Client: My target is a DUF7660 domain-containing protein, or possibly one domain of it, from a Chitinophagaceae bacterium. The site spans helices and loops, and the binder is a nanobody.

The target sequence is: MQFPDTNNINSRESFIEFIELLHADLNQNKEKWENSTLETFLETLAQYAKDIQGYYDYSTPGINADTPSWKVFADMLIGASVYE

The starting nanobody is: QVQLQESGGGLVQAGDSLRLSCAASGRTGRFIAMGWFRQAPGKEREFVAASSRRTYYADSVKGRFTISRNNAKNTVYLQMNSLKPEDTAVYYCVARPTPSRKRVTDPDAMDYWGQGTQVTVSS

Predicted starting complex, target first:
Amino acid sequence: MQFPDTNNINSRESFIEFIELLHADLNQNKEKWENSTLETFLETLAQYAKDIQGYYDYSTPGINADTPSWKVFADMLIGASVYE
Amino acid sequence: QVQLQESGGGLVQAGDSLRLSCAASGRTGRFIAMGWFRQAPGKEREFVAASSRRTYYADSVKGRFTISRNNAKNTVYLQMNSLKPEDTAVYYCVARPTPSRKRVTDPDAMDYWGQGTQVTVSS
Repeated sequence: MQFPDTNNINSRESFIEFIELLHADLNQNKEKWENSTLETFLETLAQYAKDIQGYYDYSTPGINADTPSWKVFADMLIGASVYE
Repeated sequence: QVQLQESGGGLVQAGDSLRLSCAASGRTGRFIAMGWFRQAPGKEREFVAASSRRTYYADSVKGRFTISRNNAKNTVYLQMNSLKPEDTAVYYCVARPTPSRKRVTDPDAMDYWGQGTQVTVSS
């Protein structure tokens, strides 16, 4: 039960590595993904993208989700996998 | 520093209704989930209800209890109808600020716990 630390996702290359890990995680731990189909994942990704600023306000004040970054994109994908 | 404060508990008769409220302080953003667990004497903590993107209920309370939230006030409510003696417990408000692999039904998924409010349902 392990997601990568997204604080180090700051480049295209580190984001590619993250996506590969996320894909492997889906294959190995599918039962732990709340949103494990394309349909549920994309639906929830849109909803979590609306809500993610609340996560940053709690965990990492100063991050603005309206400023695009590799970290923000990765955090949205992780949240979409588990957001109930 | 986040604090959860429950209110609305008390002593009622079987068949009565109660409404629990829980307000969170010390946070400006929305919790990803808020909810309720309960614990009767000598028993393990039991999931009651949670409000996240969707709502979830324990089977024992479905149809009788309704959870709702006021996100602007970081407040969660539990409307408890048709109360039974088996519902007697300390009810804990709970909250989770971030998404997690642990289900909202797992007490270990919750980062914040209130002090609890006693609900006693007499026959």

Consultant: The site mixes acidic side chains with tyrosines. All the structures and changes in binding we discuss come from computation, not experiment. Numbering runs sequentially along each chain, with no antibody scheme. Mutations are always in the nanobody, and each candidate is compared with the baseline, the best design so far.

Client: What happens with Ser52Thr, Arg54Trp and Arg96Leu?

Consultant: That candidate ranks far worse. In the baseline, Arg54 in CDR2 forms a salt bridge with target Glu34, and Arg96 in CDR3 forms one with target Glu84, which Ser52 only grazes. Tryptophan and leucine cannot pair with those charges, which may matter. The candidate has no reliable placement on the target, though, so its new contacts are unknown.

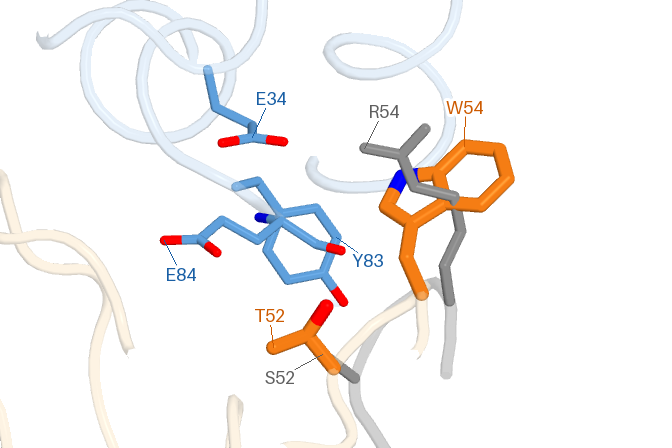
Arg54Trp and Ser52Thr near target Glu34, Tyr83 and Glu84, with old side chains gray, new ones orange and target residues blue. The close-ups each come from a single predicted structure, whose polar contacts are dashed; the text follows the consensus of the predictions, so the two can differ.

Client: What about Arg27His, Ile32Pro and Arg96Val?

Consultant: They are predicted to destabilize the complex greatly, leaving its geometry uncertain. In CDR1, Arg27 only brushes target Tyr58, but Ile32 rests against target Tyr48 and Tyr83. Proline could distort that loop, while valine gives up the Arg96 salt bridge. Their effects cannot be separated.

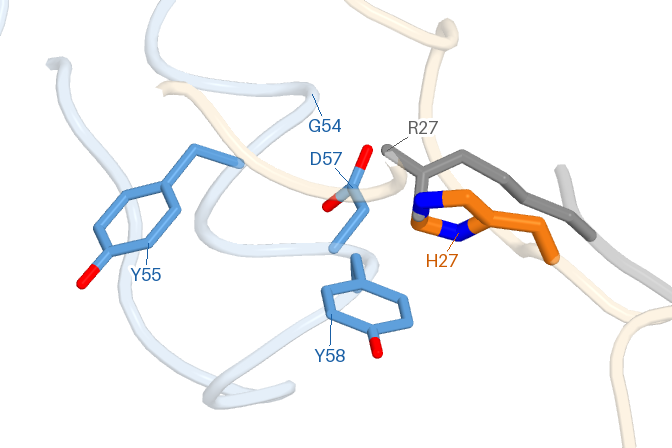
Arg27His, overlaid on the baseline pose, near target Tyr55, Asp57 and Tyr58.

Client: And Arg30Asn, Thr98Ser and Arg101Glu?

Consultant: This one ranks much lower, with no dependable binding mode. Arg30 in CDR1 pairs with target Asp51, and Thr98 in CDR3 touches target Tyr55. Arg101, also in CDR3, bridges to target Asp25 while lying against target Phe3 and Lys32. Glutamate might suit the lysine, but would probably repel the aspartate.

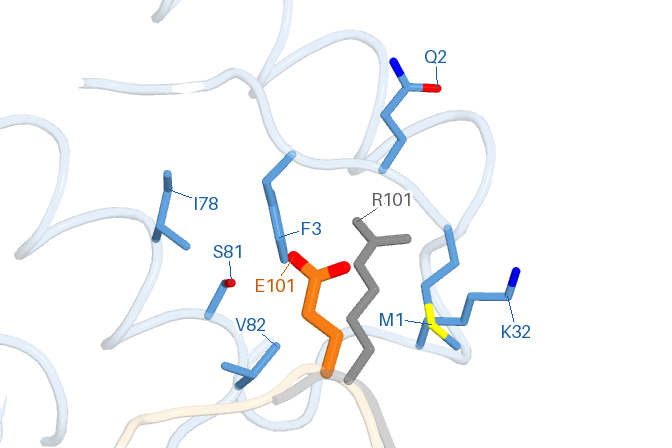
Arg101Glu, overlaid on the baseline pose, near target Phe3, Lys32 and Val82.

Client: Suppose Arg101Glu comes with Arg30Tyr and Ser52Asp?

Consultant: It ranks far worse too, and its orientation is unresolved. The arginines that paired with target Asp51 and Asp25 are again gone, and Ser52Asp adds an acid near target Glu84. Charge repulsion is a plausible explanation.

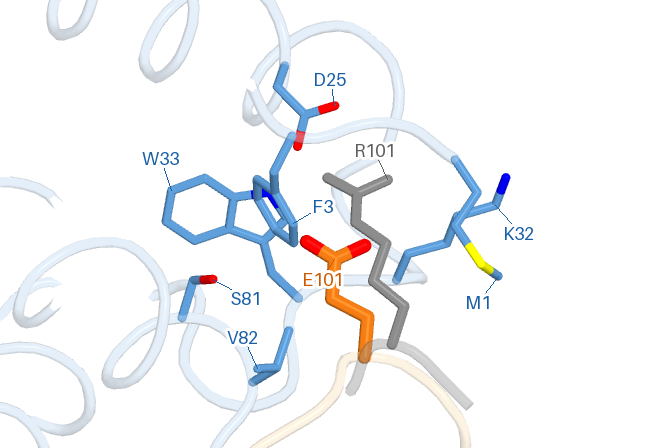
Arg101Glu, superimposed on the baseline pose, near target Phe3, Asp25 and Lys32.

Client: How do Arg30Glu, Arg54His and Val104His fare?

Consultant: A large destabilization of the complex is predicted, without a trustworthy structure. Glutamate would face target Asp51, and histidine, usually neutral, is a poor substitute for Arg54 beside target Glu34. Val104 in CDR3 lies against target Glu84 and hydrogen-bonds to it through its own backbone, an arrangement a bulkier ring might disturb.

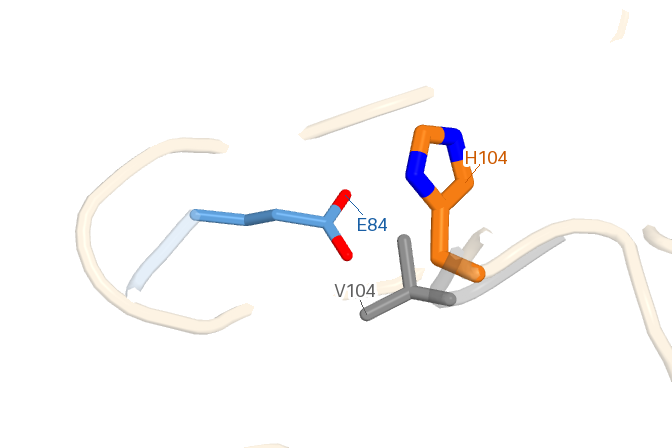
Val104His, overlaid on the baseline pose, beside target Glu84.

Client: What do Arg27Lys, Arg96Gly and Pro99Ala do?

Consultant: Together they rank far lower, and no clear pose emerges. The first conserves charge at a marginal contact. The others remove the Arg96 salt bridge and the proline ring that nestles among target Tyr48, Gly79 and Val82. Glycine and alanine may also leave CDR3 too flexible.

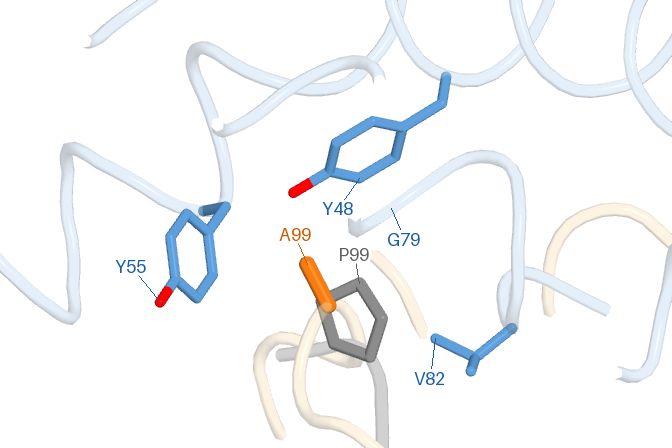
Pro99Ala near target Tyr48, Tyr55, Gly79 and Val82.

Client: And Arg30Leu, Arg96Tyr and Thr98Leu?

Consultant: The ranking is essentially unchanged, so the baseline stays. The salt bridges from positions 30 and 96 disappear, and Tyr96 finds no steady partner. Leu30, however, lies against target Asp51, Gly54 and Tyr55, with a backbone hydrogen bond to Gly54. Leu98 contacts target Tyr58 and Ser59 in place of Tyr55, and Arg27 gains hydrogen bonds to the backbone of both. Elsewhere, Ile32 trades target Tyr48 for Tyr55, Arg53 loses target Asn35, and Pro99 loses target Gly79.

The gains seem to offset the losses. Neither Arg30 nor Arg96 is indispensable, then, so their removal alone may not explain the earlier drops.

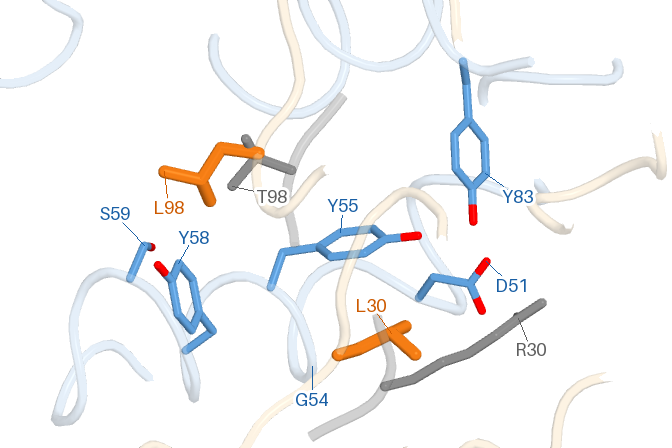
Arg30Leu and Thr98Leu near target Asp51, Gly54, Tyr55, Tyr58 and Ser59.

Client: What about Arg30Tyr, Ile32Ala and Pro99Leu?

Consultant: That combination ranks worse, with its placement in doubt. Besides dropping the salt bridge to target Asp51, it alters both Ile32 and Pro99, which share target Tyr48. Alanine may be too small to cover that ring, and leucine lacks proline's compact, rigid shape.

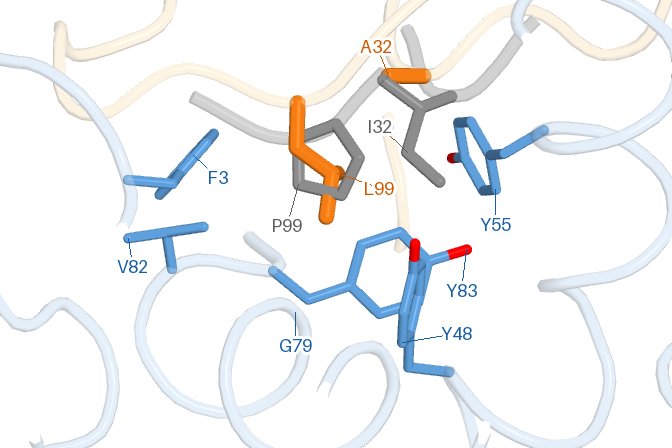
Pro99Leu and Ile32Ala near target Tyr48, Gly79, Val82 and Tyr83.

Client: How about Arg30Ser, Ile32Phe and Arg103Gly?

Consultant: These are predicted to destabilize the complex severely, and the new contacts cannot be read. Phenylalanine may crowd target Tyr48 and Tyr83, where isoleucine fits. Serine and glycine also erase the charges that paired Arg30 with target Asp51 and Arg103, in CDR3, with target Glu34.

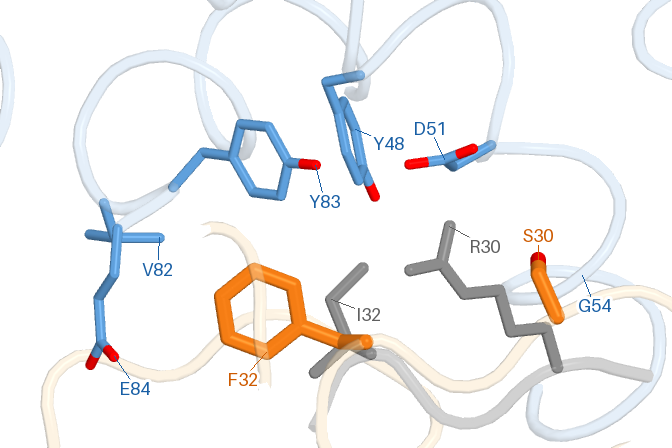
Ile32Phe and Arg30Ser near target Tyr48, Asp51 and Tyr83.

Client: And Arg30Asn, Arg53Phe and Val104Tyr?

Consultant: The candidate ranks lower and has no settled pose. Arg53 in CDR2 hydrogen-bonds to target Asn35, Thr44 and the backbone of Tyr83, while lying along target Gln47 and Glu84. A phenylalanine side chain cannot donate those bonds. Losing Arg30's charge and enlarging Val104 beside target Glu84 could also contribute.

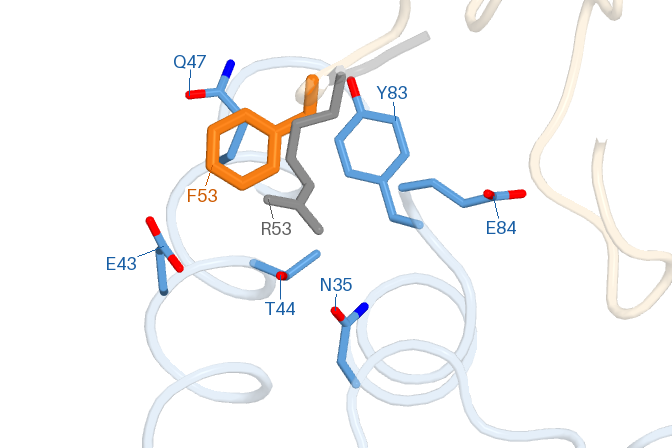
Arg53Phe near target Asn35, Thr44, Gln47 and Tyr83.

Client: What follows from Arg53Val, Tyr56Gln and Tyr112Arg?

Consultant: It ranks worse, again without a credible arrangement. Valine lacks Arg53's reach and polar tip. Tyr56 in CDR2 rests on target Glu84 and hydrogen-bonds to its backbone, while Tyr112 in CDR3 both touches and hydrogen-bonds to target Tyr58. Any of these replacements could be responsible.

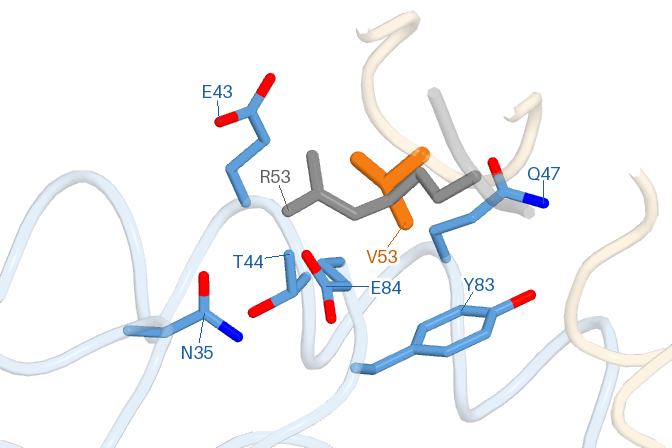
Arg53Val near target Asn35, Thr44, Gln47 and Glu84.

Client: What about Ile32Val, Thr98Lys and Arg103Lys?

Consultant: They are predicted to stabilize the complex, and this becomes the baseline. Val32 still meets target Tyr48 and Tyr83, and Lys98 lies against target Tyr55 as threonine did. Lys103 keeps the salt bridge to target Glu34 and adds contact with Glu84. That contact and the extra positive charge at an acidic site may help, but no single mutation can take the credit.

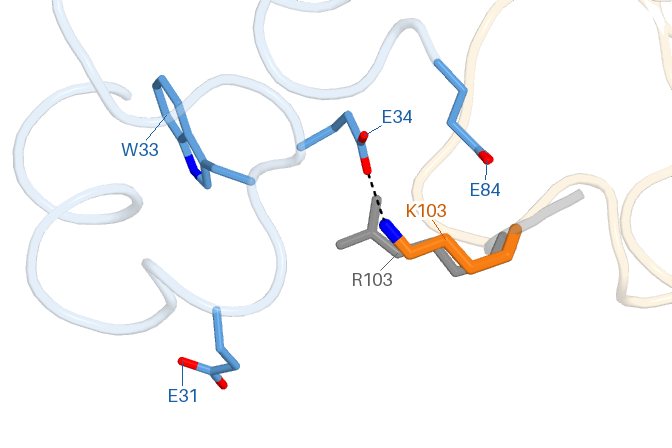
Arg103Lys near target Trp33, Glu34 and Glu84.

Client: From there, how do Gly29Ile, Pro99Tyr and Ser100Leu do?

Consultant: They rank far below the new baseline, with no convincing pose. Gly29 in CDR1 just skims target Asp57, as Ser100 in CDR3 does target Val82. Pro99 now touches target Tyr83 as well as Tyr48, Gly79 and Val82. All the replacements add bulk, and tyrosine may not fit the proline's niche.

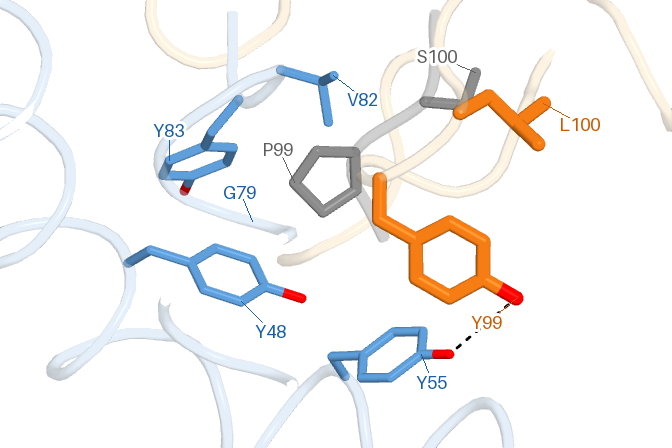
Pro99Tyr and Ser100Leu near target Tyr48, Gly79, Val82 and Tyr83.

Client: And Arg27Asn, Arg30Ala and Arg53Tyr?

Consultant: This candidate ranks worse. Tyr53 still lies against target Thr44, Gln47 and Tyr83, but trades arginine's hydrogen bonds for one to target Glu43. Arg54 takes over bonding to target Asn35 and the Tyr83 backbone, and Lys103 loses contact with target Glu84.

In CDR1, where both arginines make only faint contact in this baseline, Asn27 meets target Tyr58, while Ala30 and Thr28 bond to the backbones of target Gly54 and Asp57, respectively. Apparently these gains do not make up for the rearrangement around position 53 or the lost positive charge.

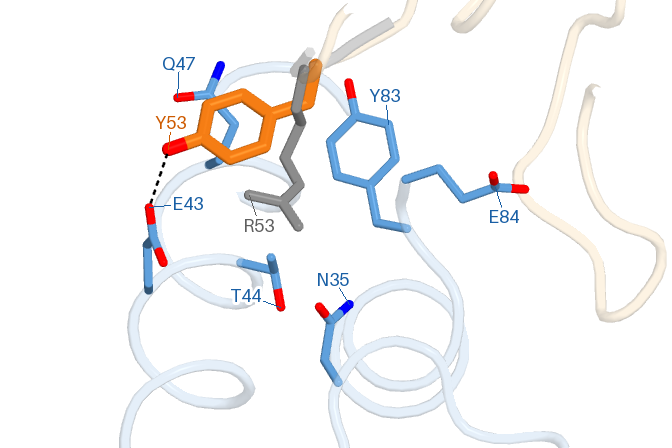
Arg53Tyr near target Asn35, Glu43, Thr44, Gln47 and Tyr83.

Client: What happens with Arg30His, Val32Tyr and Arg101Lys?

Consultant: The complex is predicted to be strongly destabilized, and its structure is unclear. Arg30 has little contact to lose here. Tyrosine at 32 may crowd target Tyr48 and Tyr83, as suspected for phenylalanine. Lysine keeps Arg101's charge, but being shorter might pair less well with target Asp25.

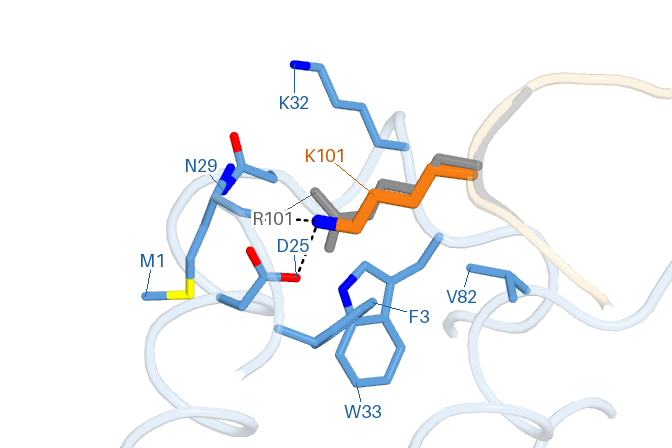
Arg101Lys near target Phe3, Asp25 and Lys32.

Client: And Gly29Ala, Ser100Asp and Tyr112Pro?

Consultant: This candidate ranks higher and becomes the baseline. Ala29 only brushes target Gly54 and Asp57, and Asp100, like serine, hardly meets target Val82. Pro112 keeps tyrosine's contact with target Tyr58, and Pro97 in CDR3 gains one with target Tyr55. Such modest contact changes do not really explain the improvement, though alanine and proline may stiffen their loops.

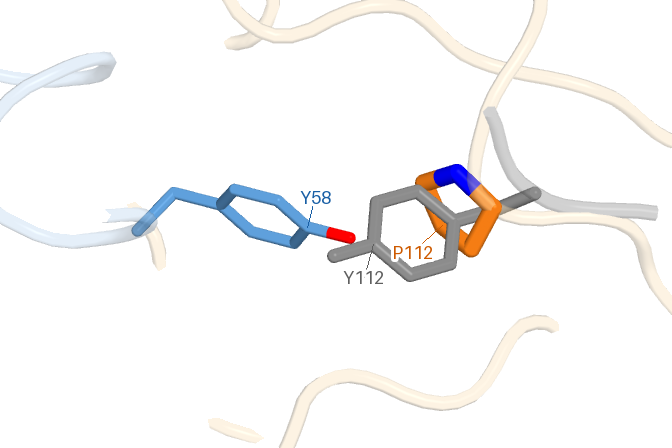
Tyr112Pro beside target Tyr58.

Client: Which design is best overall?

Consultant: That one, which ranks far better than the start and has a confidently predicted interface. It carries Gly29Ala, Ile32Val, Thr98Lys, Ser100Asp, Arg103Lys and Tyr112Pro.

Its sequence is: QVQLQESGGGLVQAGDSLRLSCAASGRTARFVAMGWFRQAPGKEREFVAASSRRTYYADSVKGRFTISRNNAKNTVYLQMNSLKPEDTAVYYCVARPKPDRKKVTDPDAMDPWGQGTQVTVSS

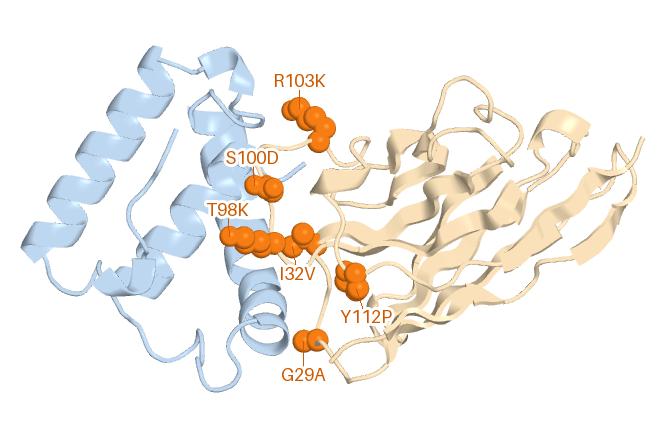
The final complex, with the target pale blue, the nanobody pale orange and side chains that differ from the start as orange spheres.

Client: So what does this target want from a binder?

Consultant: The predictions favor positive side chains facing its acids: Arg54 and Lys103 at target Glu34, and Arg101 at target Asp25. Arg96 at target Glu84 and Arg30 at target Asp51 also form salt bridges in the final model, although other contacts can apparently compensate for them. Arg53 supplies a long hydrogen-bond donor for target Asn35, Thr44 and the Tyr83 backbone, while Tyr56 and Val104 hold target Glu84.

Against the target's tyrosines, they favor mostly compact, nonpolar surfaces: Val32 and Pro99 at Tyr48 and Tyr83, and Pro97 and Pro112 at Tyr58, with Pro97 and the Lys98 side chain along Tyr55.

They argue against aromatic rings at binder position 32, replacing Arg53 or Pro99, and putting acids directly opposite the target's acids. Since mutations always come in groups here, these are tendencies rather than rules for single residues.